Student: A loop phenylalanine sits amid lysines and arginines at this site on RelE, a bacterial addiction module toxin. What suits such a surface?

The target is: MAYEVVLKPSAARELRKLAKPIQKRIGKKIDELADNPRPPDAKALAGGEGFLRVRAGDYRIVYKVKDQVLIVLVIRIGHRRDIYRGITSRTRKKG

The starting minibinder, 64 residues long, is: QSRRERRRAKRRARRIFRRLRKKYGKKNGKAIERMERGVLKEIAENIEDGFALLFAFLEILKDQ

Tutor: That is target F51, which both binder helices touch. Every structure and binding outcome here comes from computation rather than experiment.

Student: Is predicted binding preserved with the binder replacement E48R?

Tutor: No, it's predicted to fall sharply. Binder E48, in helix 2, forms a salt bridge with target R80 and rests against Y84. Arginine probably repels R80, though this design has no reliable pose to inspect.

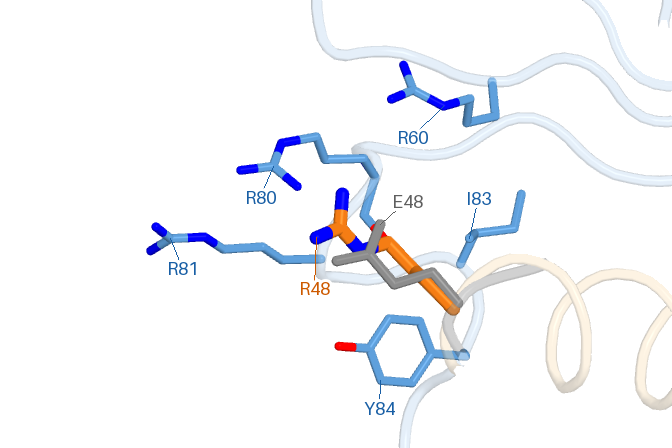
E48R laid onto the earlier pose, with the old side chain gray, the new one orange, and target residues including R80 and Y84 blue. Throughout, dashed lines are the polar contacts of just the one model drawn; a bond that most other predictions lack is treated as absent in the text.

Student: Does E42V+F55D enhance binding?

Tutor: No, predicted binding is about unaltered, so the start stands. In helix 1, binder position 42 trades target K43, L45 and A46 for K66; in helix 2, position 55 trades target Y84 for P9. The binder sits differently, so the tie says little about the original contacts.

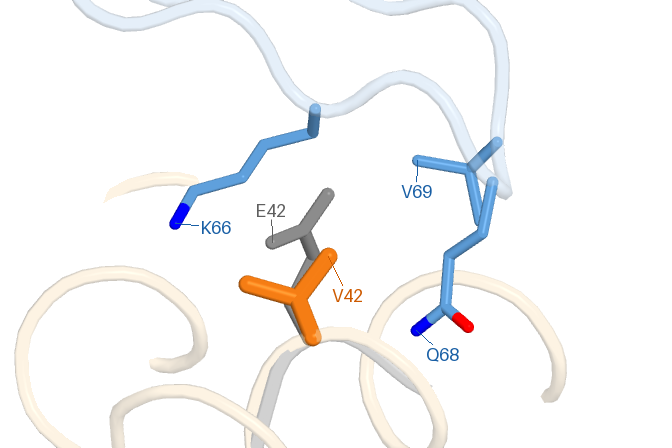
E42V near target K66, Q68 and V69, with the old binder laid onto the new pose.

Student: Pick the word for I60E: stronger or weaker?

Tutor: Much stronger, by prediction, and it becomes the best design so far. The helix 2 isoleucine touches target K8, F51 and I75. Glutamate still touches F51 and adds a salt bridge to target K64, which plausibly explains the gain.

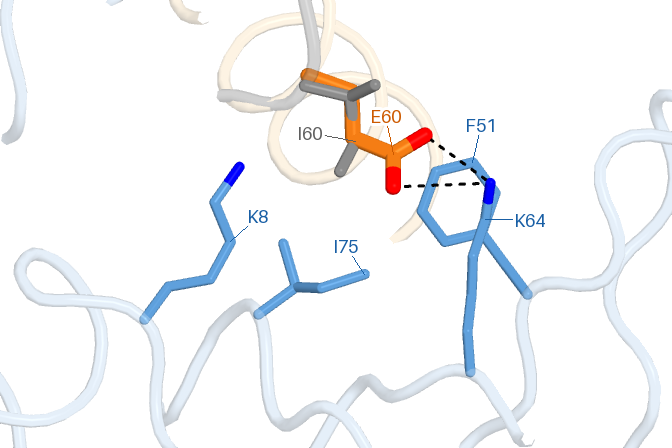
I60E with target K8, F51, K64 and I75.

Student: Is binding better after adding F55Y, or not?

Tutor: Not; it's predicted to be far worse. Binder F55 now only grazes target R76 and I83, and the tyrosine design cannot be placed with confidence. Such faint contacts don't explain the cost of one hydroxyl.

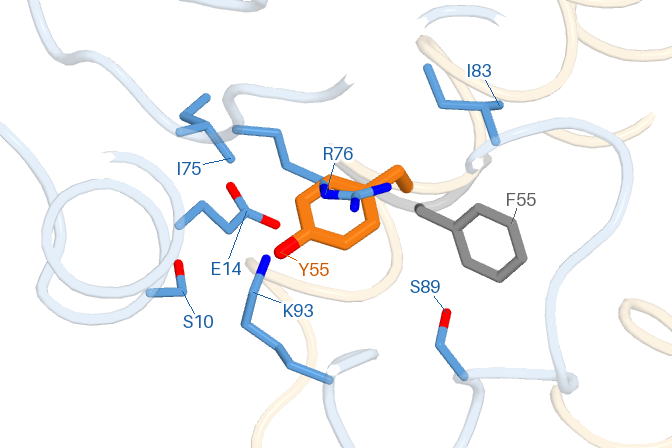
F55Y laid onto the earlier pose, near target R76 and I83.

Student: Does binding survive E60F?

Tutor: It's expected to drop steeply. Phenylalanine keeps the contact with target F51 but gives up the salt bridge to K64. A bulky, uncharged ring seems a poor substitute beside that lysine.

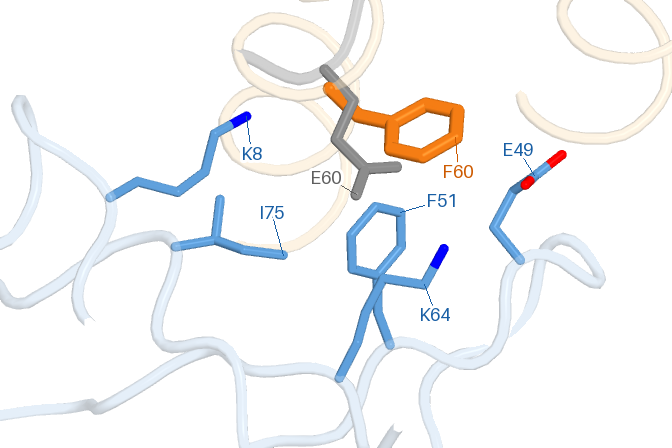
E60F with target K8, F51 and K64.

Student: Does A31R enhance binding?

Tutor: Yes, it enhances predicted binding, and joins I60E in the best design so far. The helix 1 alanine hardly reaches target E49. Arginine is long and positive enough to form a salt bridge with it, the likely source of the benefit.

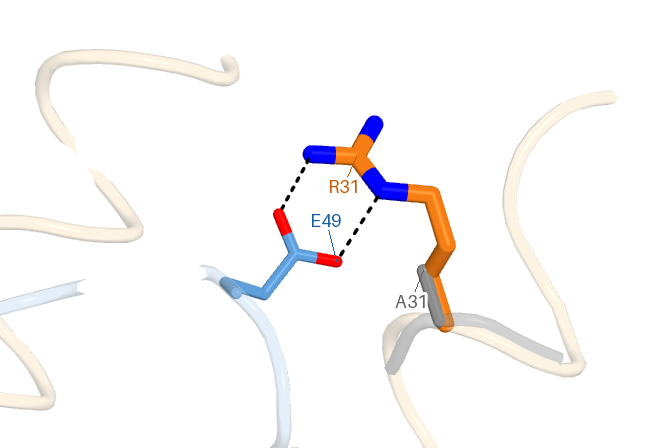
A31R beside target E49.

Student: Stronger or weaker with M35Y?

Tutor: Far weaker, as modelled. Binder M35, in helix 1, lies against target G47, E49 and F51. Tyrosine keeps those partners and hydrogen-bonds to E49, but binder F57 loses target E49 and F51. The rigid ring may crowd out its neighbour.

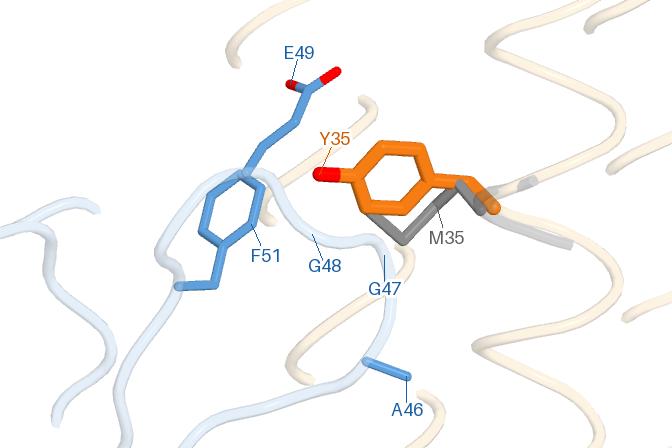
M35Y with target G47, E49 and F51.

Student: Is binding better after E33R?

Tutor: Not better; the prediction is about unchanged, and E33 stays. Neither side chain at this helix 1 position holds a steady contact with the target, and contacts gained elsewhere bring no clear benefit.

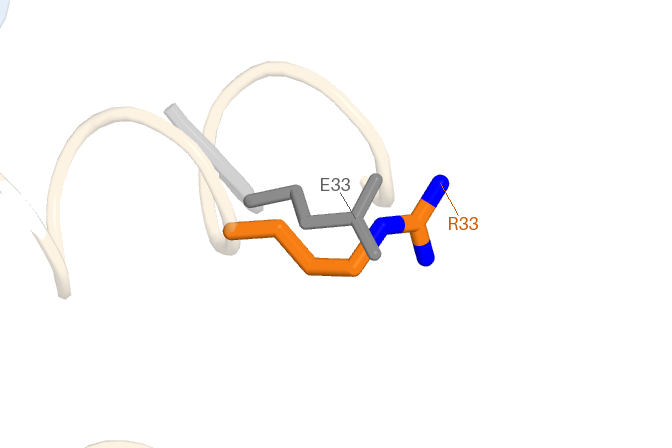
E33R, with no target residue close enough to draw.

Student: Is binding preserved in the F57G design?

Tutor: No, computed binding is greatly reduced. Binder F57, in helix 2, covers target E49 and F51. With glycine the binder docks differently, and that position merely brushes target I83 and Y84. Both the missing ring and glycine's tendency to loosen helices could contribute.

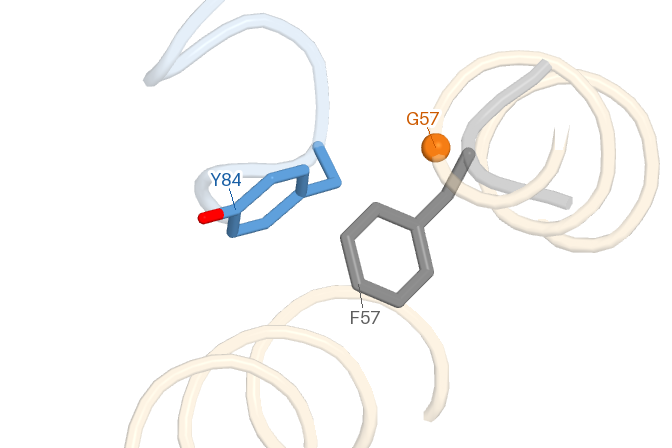
F57G near target Y84, with the old binder laid onto the new pose.

Student: Does E42M+F57M improve binding?

Tutor: No, it's predicted to reduce it severely, and no trustworthy pose emerges. Methionine cannot reproduce binder E42's salt bridge to target K43, or binder F57's aromatic contact with target F51. Either loss could matter; this pair doesn't separate them.

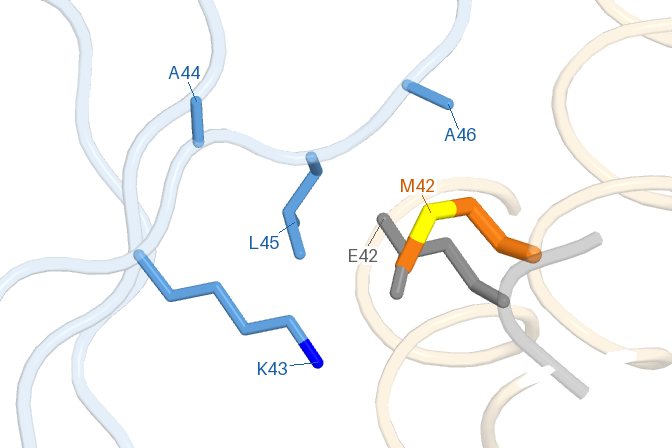
E42M with target K43, A44, L45 and A46.

Student: Which word fits E48F, stronger or weaker?

Tutor: Weaker, in the prediction. Phenylalanine lies against target R60, R80 and Y84, but the salt bridge to R80 is gone. Together with E48R, this suggests the position needs its negative charge.

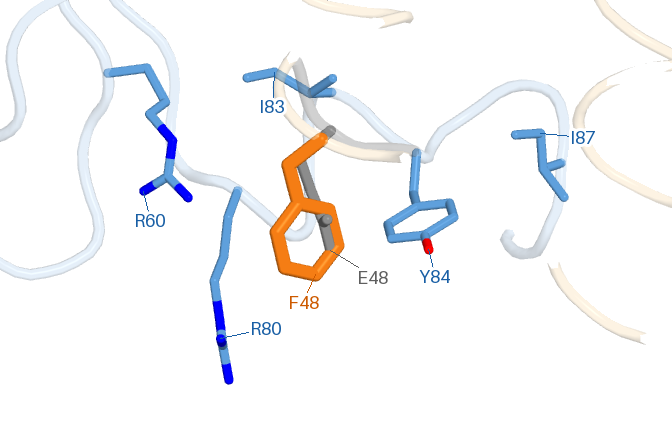
E48F with target R60, R80 and Y84.

Student: Is binding better after I47L, or not?

Tutor: Not better; it's modelled as about the same, so I47 remains. Both side chains touch target Y84 from helix 2, and their similar size and hydrophobicity probably make them interchangeable.

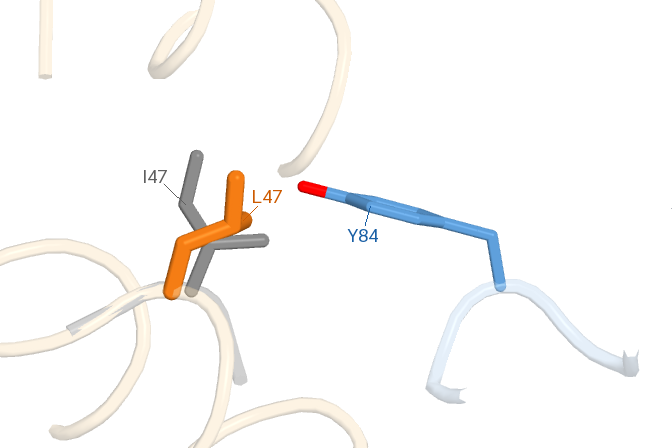
I47L beside target Y84.

Student: Is binding preserved with R19E+F55Y?

Tutor: Preserved and improved, by prediction, and both enter the best design so far. Binder position 19, in helix 1, has no steady target partner before or after, while position 55 still only skims target R76 and I83. Binder E59 gains contact with target R76, but the contacts offer no clear explanation. F55Y alone fares badly before A31R is present, and R19E is never tried alone, so neither earns sole credit.

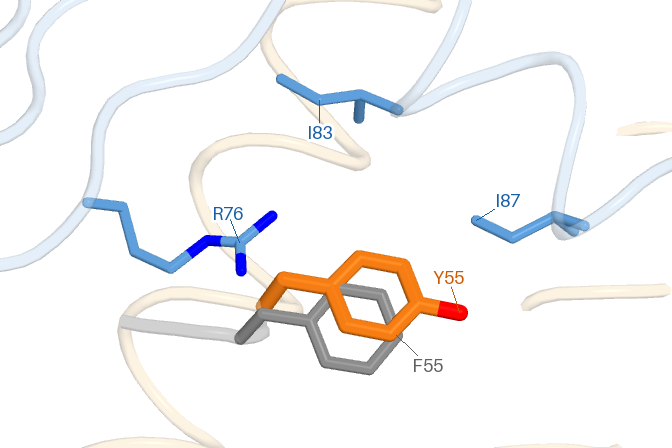
F55Y with target R76, I83 and I87.

Student: Does L53M+Y55L enhance binding?

Tutor: No, it reduces expected binding. Binder L53, in helix 2, nestles against target L45, A46 and F51, whereas methionine misses F51. Binder L55 settles against target R76. The lost F51 contact may be the cost, but neither replacement is isolated.

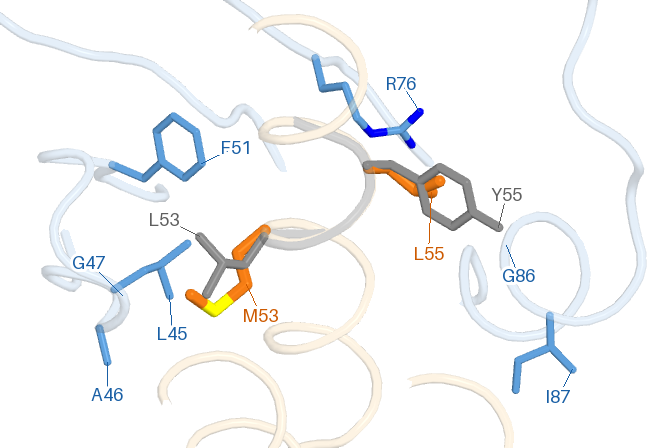
L53M+Y55L with target L45, A46, F51 and R76.

Student: Stronger or weaker for Y55F+E60V?

Tutor: Neither; predicted binding is about equal, and the pair isn't kept. Binder V60 still touches target F51 but lacks glutamate's salt bridges, now to target K8 and K64. Meanwhile binder F55 spreads along target Y84 through I87, perhaps compensating.

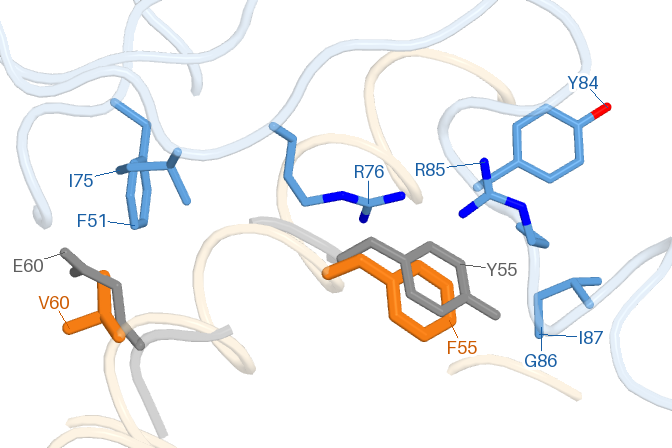
Y55F+E60V with target F51, Y84 and I87.

Student: Is binding better after F57L+D63S?

Tutor: Not better; computed binding is essentially unchanged, and neither is retained. Binder L57 only grazes target F51, and near the end of helix 2, binder S63 hydrogen-bonds to target K8 in place of a salt bridge. The ring at 57 therefore seems dispensable, at least in this pairing.

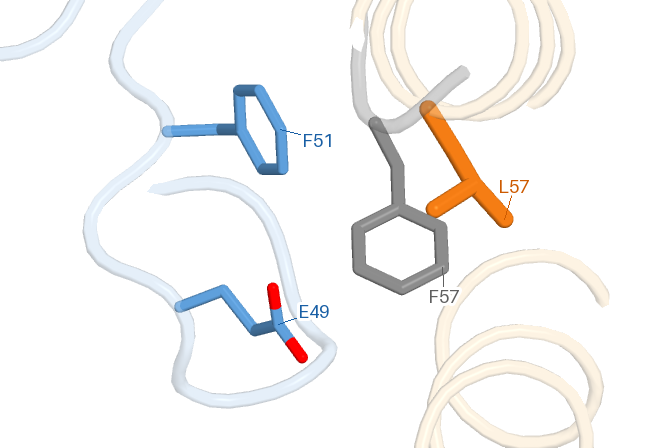
F57L with target E49 and F51.

Student: Which design is best overall?

Tutor: R19E+A31R+F55Y+I60E, predicted to bind far better than the start, with a confidently modelled interface.

Its sequence is: QSRRERRRAKRRARRIFRELRKKYGKKNGKRIERMERGVLKEIAENIEDGFALLYAFLEELKDQ

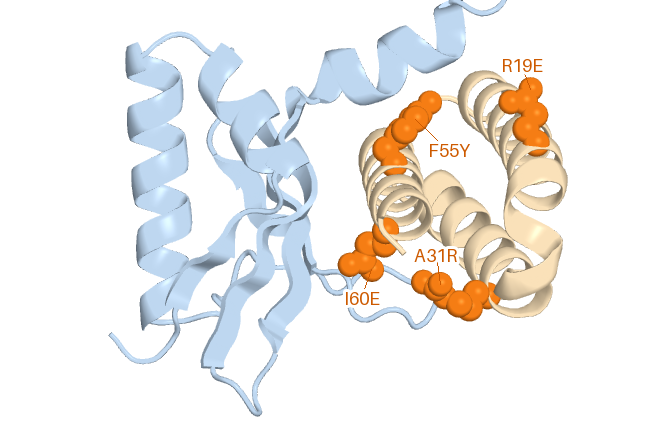
The final complex, with the target pale blue, the binder pale orange, and the R19E+A31R+F55Y+I60E side chains as orange spheres.

Student: What does this target want from a binder?

Tutor: The predictions favor a hydrophobic centre ringed by complementary charges. Binder M35, L53, A56 and F57 surround target F51, while binder I47 and F51 meet the target helix carrying I83, Y84 and I87.

Around them, acidic side chains suit the basic surface: binder E42 and E45 pair with target K43, binder D49 with target K43, R53 and R60, binder E48 with target R80, and binder E60 with target K8 and K64. Target E49 favors a long positive partner, binder R31.

In the binder, the predictions argue against losing the acid at 48, putting tyrosine at 35 or phenylalanine at 60, and cutting 57 down to glycine. Positions 33 and 47 tolerate the replacements tried, and the preference at 55 appears to depend on the rest of the design.